Q: The target is a DUF1795 domain-containing protein from a Planctomycetaceae bacterium.

Target sequence: MQRYKNHGIAFQYPEDWMLEEENNEGDTTITVTDGETSFWSLHLMRERPQVEEVIEEIETAFKGEYDEVDVERSIKQLARREAEAREISFVCLELVNTAFVRVFRTGRFTVMILCQATDHELEDARANFEAIADSLDVDLDGDILIS

Starting minibinder: MRSRRRRRRRRRLPFLLIFLAAELRQLAVRYREYRSEFIEIRRALRRNPEEAVRALEEFIRRVERSEDDRELRKQLKALLALFMRRLREREEAQ

Predicted structure:
């Protein structure tokens, strides 16, 4: 396992996966990919939008871009807290894809995790996505300037 | 008014770019012969969307003469239309 640590977050990801980081107007996007079609990404939003706003935006984005979008709602544990979660099934390039969204808000930023796999890769990808998510640590307790 | 507009646009995240990158990864796997071209386009998209459009247009021109790549040509032209739509949306957000 490789380790990422920066911007008040840390996580581990597979040795043969590639990591890319983008910074745009104070927001950070980190993406890890397996060299095939699967990816896991983490998005830090410094303006701290409400969780419900982020969820509405991502669902709207999927429905505006893809066909046969189906959304299943749940709550999941992530980084020792509850996160709003969505499992989104959709058709992309004639293949069924599943995306997993988890969103929670901290005193420093709102965090969105977005990961996705084609139907062919889903069983193995889900295990990898869970391992990455289980390793996620977010620095929000006690050393963050929040009111 | 400007503050509200900026806030709505910033919350939109780069979903369009995320979806395009995912689609390019899937095409790279489906058309492994052209894997390096799709990787280059994805990287250009991250740097400069106009550069990505030009790279895609050049790629389309190269494959237009191939009768064996009819489905690929269709998918590349559809992808170009999406790039052009998303580039226009990005310019309007500025």
């Amino acid at each position: 396992m490789q380790r990422y640590k920066n911007h008040g977050i840390a996580f581990q990801y597979p040795e043969d996966w590639m990591l890319e980081e983008e910074n745009n107007e104070g927001d950070t996007t980190i993406t890890v990919t397996d060299g095939e079609t699967s990816f896991w990404s983490l998005h830090l939003m410094r303006e701290r939008p409400q969780v419900e706003e982020v969820i509405e935006e991502i669902e709207t984005a999927f429905k505006g871009e893809y066909d046969e979008v189906d959304v299943e709602r749940s709550i999941k544990q992530l980084a020792r807290r509850e996160a709003e979660a969505r499992e989104i099934s959709f058709v992309c390039l004639e293949l069924v894809n599943t995306a997993f969204v988890r969103v929670f808000r901290t005193g420093r930023f709102t965090v969105m995790i977005l990961c996705q796999a084609t139907d062919h890769e889903l069983e193995d990808a889900r295990a990898n996505f869970e391992a990455i998510a289980d390793s996620l640590d977010v620095d929000l307790d006690g050393d963050i300037l929040i009111s | 008014m400007r503050s509200r507009r900026r806030r709505r646009r910033r919350r939109r995240l780069p979903f369009l770019l995320i979806f395009l990158a995912a689609e390019l990864r899937q095409l790279a796997v489906r058309y492994r012969e052209y894997r390096s071209e799709f990787i280059e386009i994805r990287r250009a998209l991250r740097r400069n969307p106009e550069e990505a459009v030009r790279a895609l247009e050049e790629f389309i021109r190269r494959v237009e003469r191939s009768e064996d790549d009819r489905e690929l040509r269709k998918q590349l032209k559809a992808l170009l239309a999406l790039f052009m739509r998303r580039l226009r949306e990005r310019e309007e957000a500025q």

All structures and binding effects here are computed from models, not measured.

The first mutant combines L13Q and E23I. Binder Leu13 has no lasting target contact, while Glu23 hydrogen-bonds to target Tyr66, rests against Cys92 and lies near the like-charged Glu65. What happens?

A: Computed binding is about the same, so the starting design remains the reference, the best so far. Gln13 makes no contact, and Ile23 only grazes target Tyr66, Cys92 and Leu93. Relief from charge repulsion may offset the lost hydrogen bond.

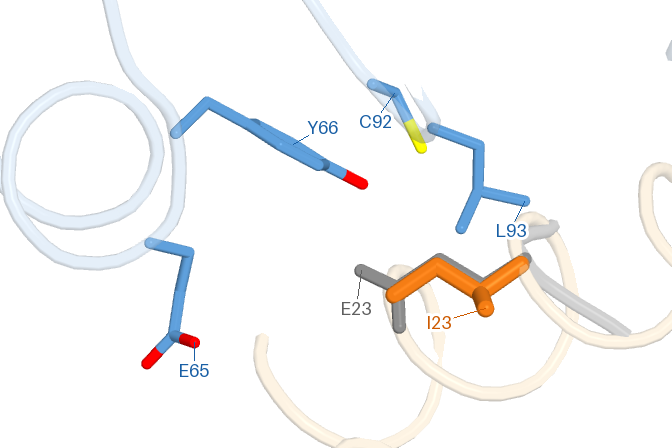
E23I with target Glu65, Tyr66, Cys92 and Leu93, showing the old side chain in gray, the new one in orange and target residues in blue. The close-ups each come from a single predicted structure, whose polar contacts are dashed; the discussion ignores those that don't recur across predictions.

Q: What about R8K with R11A? Binder Arg8 brushes target Glu57; Arg11 lies against Pro49, Glu53 and Glu57, forming a salt bridge with Glu53.

A: This mutant is predicted to bind worse. Neither new residue holds a contact, and binder Phe15 loses target Ala61. Removing the long Arg11 side chain is a plausible cause, though the changes are not separated.

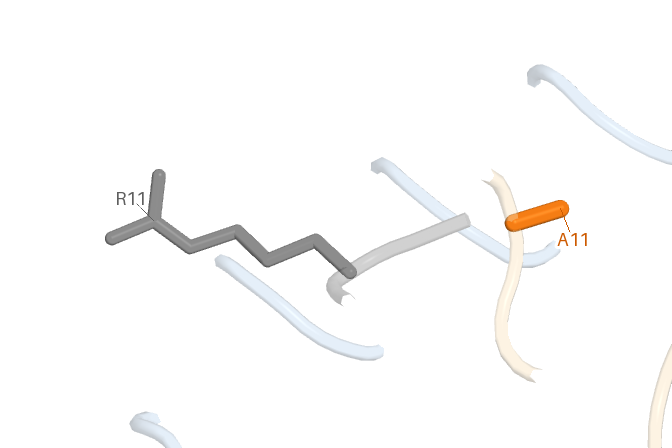
R11A, with the old binder laid onto the new pose and no target residue near enough to draw.

Q: And R7K with L82M? Binder Arg7 just reaches target Glu47, and Leu82 just reaches Glu65.

A: Predicted binding holds level. Lys7 loses its contact, while Met82 settles against target Glu65, though it cannot pair with the charge.

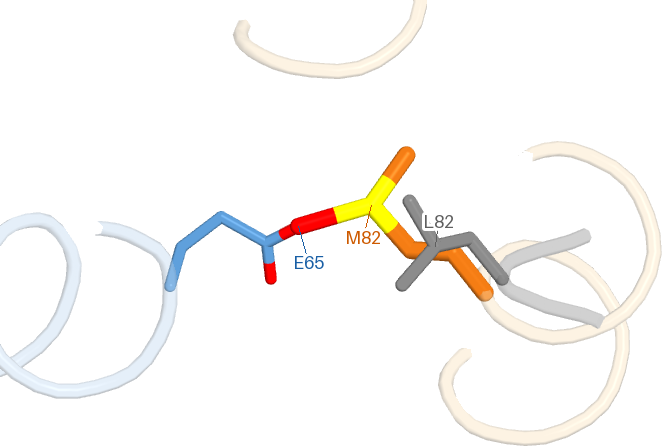
L82M beside target Glu65.

Q: R4E reverses the charge of a binder residue with no regular target contact. Does that matter?

A: Computed binding hardly moves. Glu4 sits near the like-charged target Glu53, while binder Arg10 gains a salt bridge to target Glu25; the two effects may cancel.

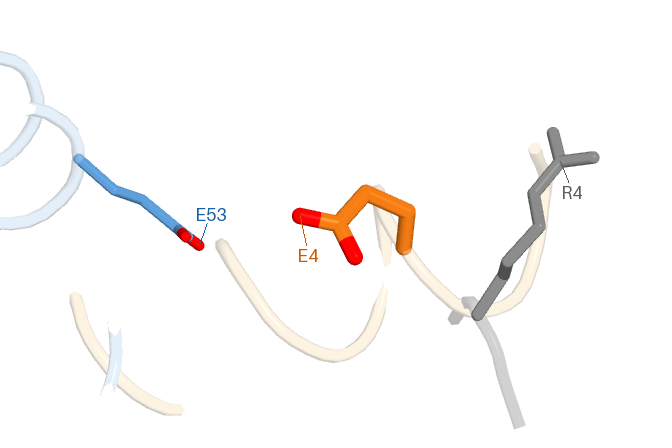
R4E beside target Glu53.

Q: How does Q26L fare? Binder Gln26 nestles against target Thr37 and Thr118 and hydrogen-bonds to Asn97.

A: It is predicted to weaken binding. Leu26 touches target Thr37, Cys92 and Leu93, but has neither the hydrogen bond nor the Thr118 contact. Leucine's shape may suit this site poorly.

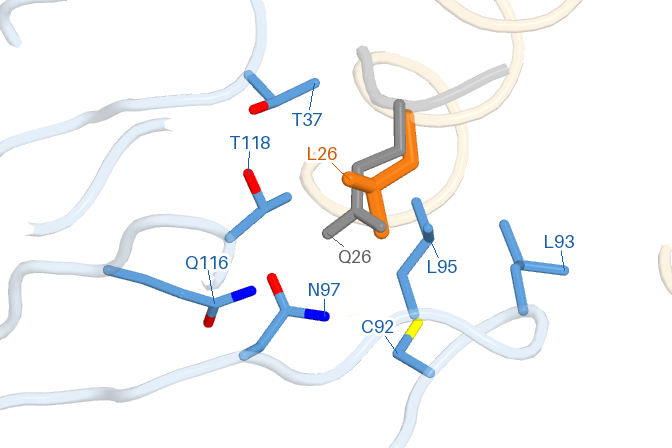
Q26L among target Thr37, Cys92, Leu93, Asn97 and Thr118.

Q: Suppose E23A and R25K come together. Binder Glu23 contacts target Tyr66 and Cys92, and Arg25 leans on Thr33.

A: Computed binding goes down sharply. The model cannot place this binder reliably, so there are no new contacts to interpret, and neither change can be blamed alone.

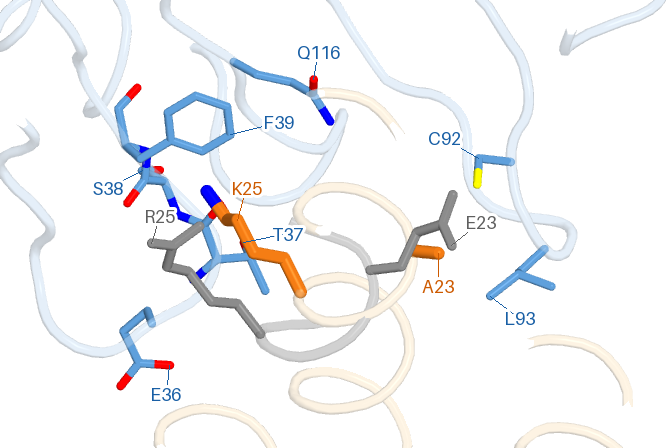
R25K and E23A with target Glu36, Thr37, Phe39, Cys92 and Leu93.

Q: What does R11W do to the binder arginine that spans target Pro49, Glu53 and Glu57?

A: The mutant is predicted to bind about as well as the reference. Trp11 keeps those neighbours, adds target Met45, Glu47 and Val54, and hydrogen-bonds to Glu47 through backbone. Broad packing seems to replace the salt bridge, which alanine could not do.

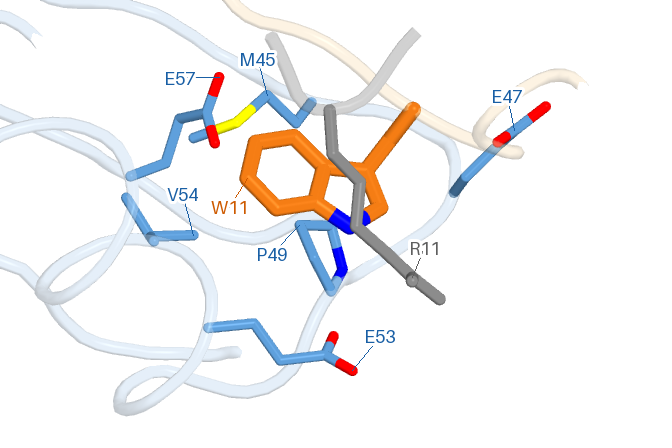
R11W with target Met45, Glu47, Pro49, Glu53, Val54 and Glu57.

Q: And R42E, where binder Arg42 only skims target Glu20?

A: That gives a poorer predicted binder. Glu42 makes no lasting contact, and binder Glu23 slips off target Cys92. An added negative charge is probably unwelcome near this acidic strand.

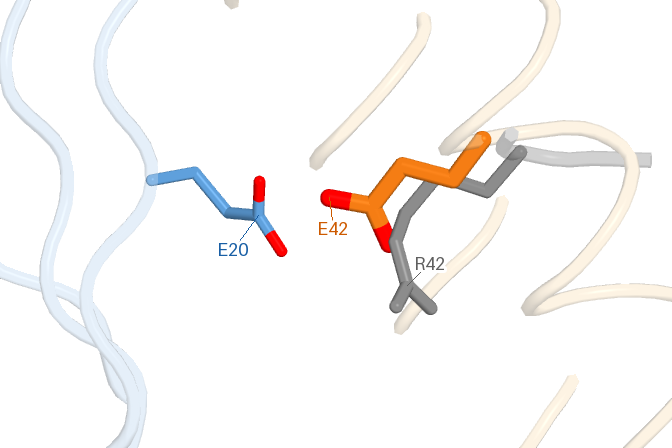
R42E near target Glu20.

Q: L13F puts a ring where binder Leu13 has no target partner. What follows?

A: There is no real shift in predicted binding. Phe13 finds no partner either. Binder Arg10 loses its salt bridge to target Glu47, apparently at little cost.

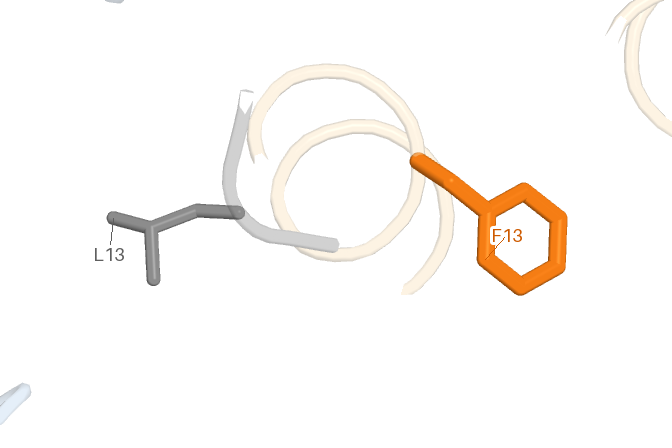
L13F, with the old binder laid onto the new pose and no target residue within drawing range.

Q: What about L82K, at the binder leucine that lightly touches target Glu65?

A: Computed binding goes up, and this mutant becomes the reference. Lys82 forms a salt bridge with target Glu65, and binder Glu23 gains contact with target Leu93. Since methionine reached Glu65 without a gain, the positive charge is the likely advantage.

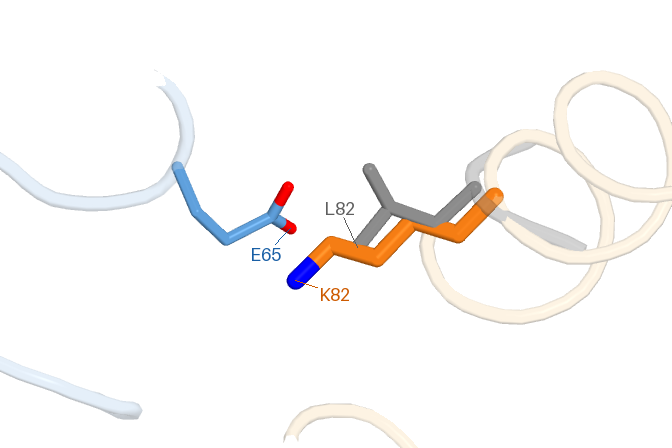
L82K beside target Glu65.

Q: How about Q26I? In this reference, binder Gln26 touches target Thr37, Leu93 and Thr118 and hydrogen-bonds to Asn97.

A: It is a comparable predicted binder, so Gln26 stays. Ile26 loses the hydrogen bond but keeps the other contacts, including Thr118, which leucine lost. Fit may matter more than the bond, although the two mutants have different references.

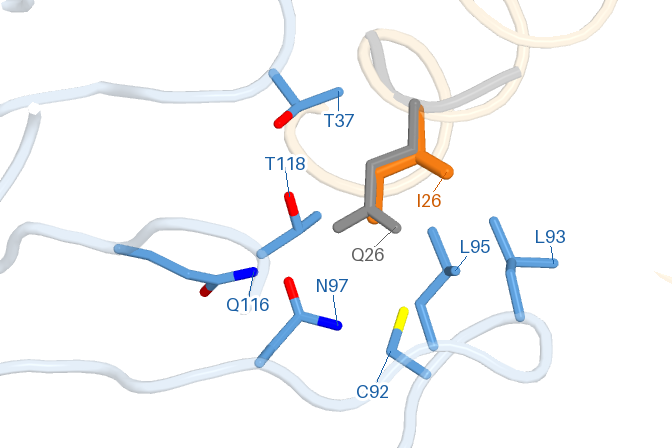
Q26I among target Thr37, Leu93, Asn97 and Thr118.

Q: A22V enlarges the binder alanine lying against target Phe39. What is the result?

A: It is predicted to bind far worse. Val22 touches target Phe39 and Gln116, but binder Phe15, Glu23 and Arg25 lose contacts with target Ala61, Tyr66 and Thr33, respectively. The branched side chain probably wedges the helix away from a close fit.

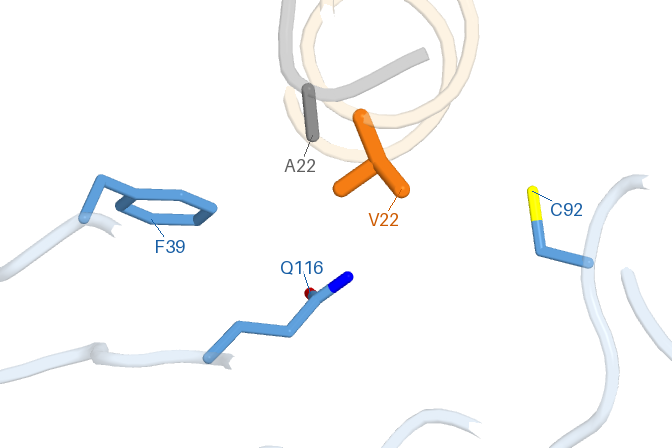
A22V with target Phe39, Cys92 and Gln116.

Q: What of P14L with Q75F? Binder Pro14 has no persistent target contact, and Gln75 grazes target Leu93 and Glu94.

A: Together they are predicted to strengthen binding, and both enter the reference. Phe75 lies against target Leu93 and Glu94, while Leu14 brushes Thr29 and His43. Binder Arg10, Arg11 and Arg30 gain target Glu25, Met45 and Leu95, respectively. The ring may cover the hydrophobic loop, and removing proline may steady the first helix, but their shares are unknown.

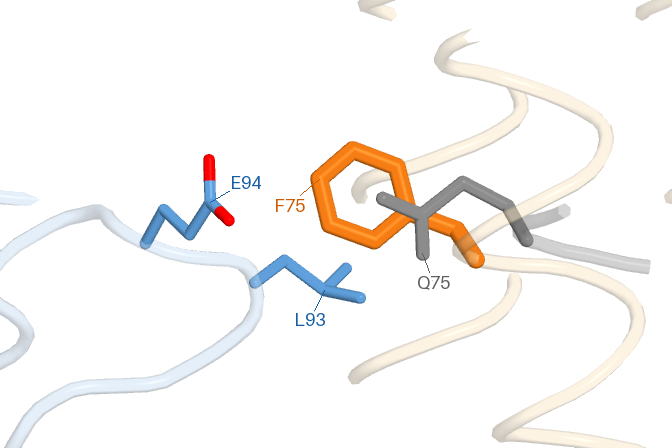
Q75F with target Leu93 and Glu94.

Q: And R10M with L27I? Binder Arg10 now forms a salt bridge with target Glu25, and Leu27 rests on Leu93.

A: Computed binding goes down. Met10 only skims target Asn24, Ile27 has little hold on Leu93, and binder Lys74 loses its salt bridge to target Glu94. Lost charge pairing, a looser grip on the loop, or both could be responsible.

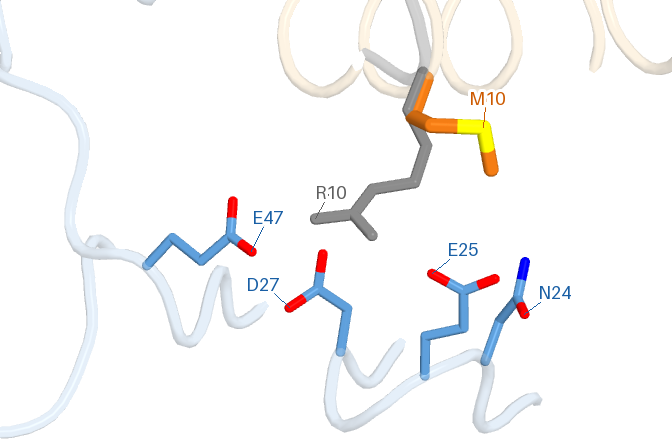
R10M with target Asn24, Glu25, Asp27 and Glu47.

Q: V29A shortens the binder valine that sits against target Glu36 and Thr37. How does it compare?

A: Predicted binding is essentially unchanged. Ala29 keeps only faint contact with both, suggesting that this packing contributes little.

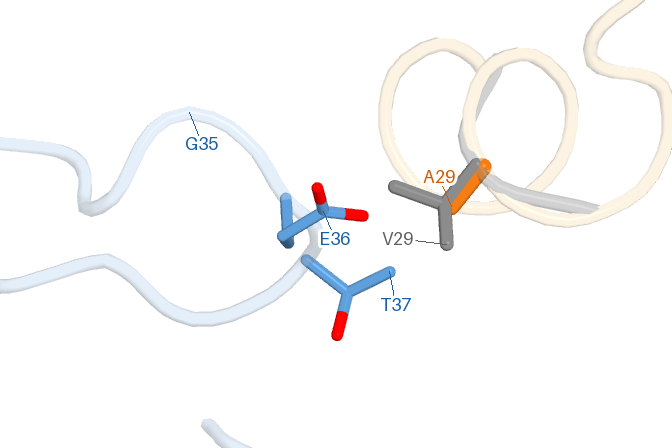
V29A with target Gly35, Glu36 and Thr37.

Q: What happens with A21L, where binder Ala21 has no regular contact with the target?

A: It is a better predicted binder and becomes the reference. Leu21 has no such contact either, so the contacts do not explain the gain. It might support the binder's own fold.

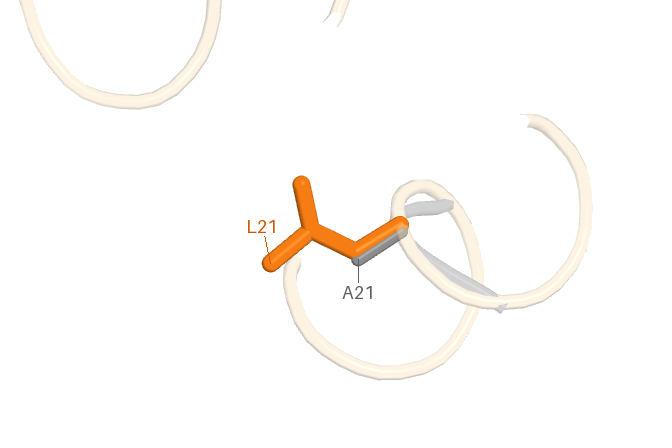
A21L, with no target residue near enough to draw.

Q: And M1S with S3R? Neither binder Met1 nor Ser3 engages the target.

A: Computed binding stays about where it is. The new residues do not engage it either, so this tip of the binder seems to matter little.

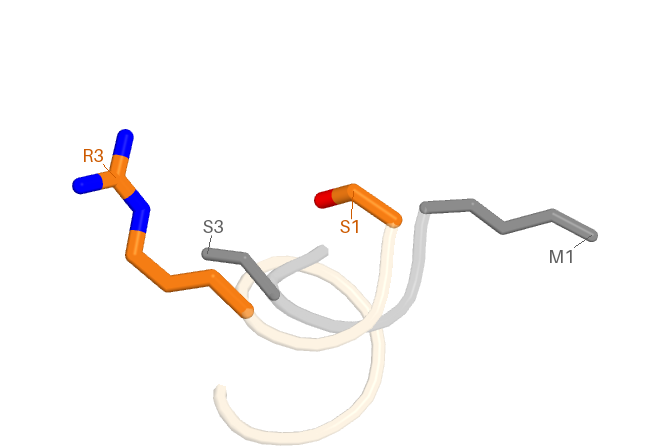
S3R and M1S, with no target residue within drawing range.

Q: R32E reverses the charge of binder Arg32, which forms a salt bridge with target Glu36. What does that do?

A: The mutant is predicted to bind much like the reference, which stays. Glu32 has no lasting contact. Coming from a binder loop, the original bridge may be too exposed to add much.

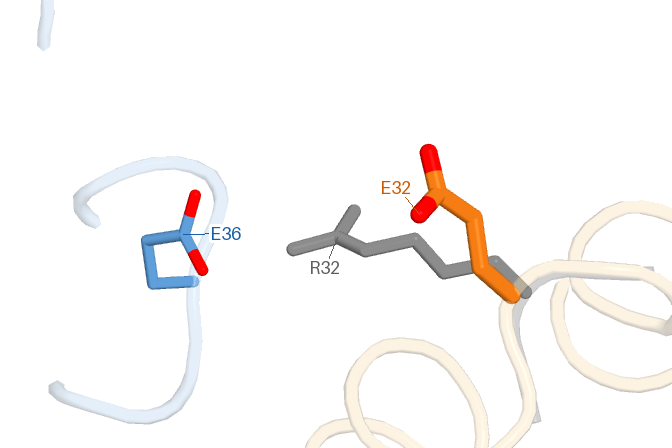
R32E near target Glu36.

Q: Which design comes out best overall?

A: The one carrying P14L, A21L, Q75F and L82K. It is predicted to bind far better than the start, with a confidently modelled interface.

Final sequence: MRSRRRRRRRRRLLFLLIFLLAELRQLAVRYREYRSEFIEIRRALRRNPEEAVRALEEFIRRVERSEDDRELRKFLKALLAKFMRRLREREEAQ

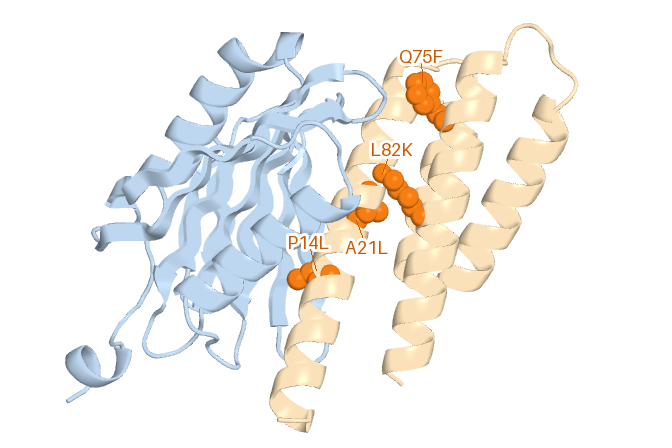
The whole final complex, with the target pale blue, the binder pale orange and side chains that differ from the start as orange spheres.

Q: What does this target want from a binder?

A: The predictions favor a closely seated helix with a hydrophobic centre. Binder Phe15, Ile18 and Phe19, never varied here, cover target Phe39, His43, Met45, Ile58, Ala61, Phe62, Tyr66, Met112 and Leu114. Binder position 22 appears to need a small side chain against target Phe39. Position 11 accepts a large one, arginine or tryptophan, and position 26 takes glutamine or isoleucine. Binder Leu27 and Phe75 cover target Leu93, and the models prefer leucine at binder positions 21 and 14, the latter seen only together with Phe75.

Around that centre, the predictions favor positive charges facing the target's acids: binder Arg8 and Arg11 by target Glu53 and Glu57, Arg10 by Glu25 and Asp27, and Arg46 by Glu20 and Glu22. Binder Lys82 is favored too, although in the final model binder Arg12 and Arg85 supply the bridges to target Glu65.

The predictions argue against valine at binder position 22, leucine at 26 and glutamate at 42, and against the pairs R8K with R11A, R10M with L27I, and especially E23A with R25K.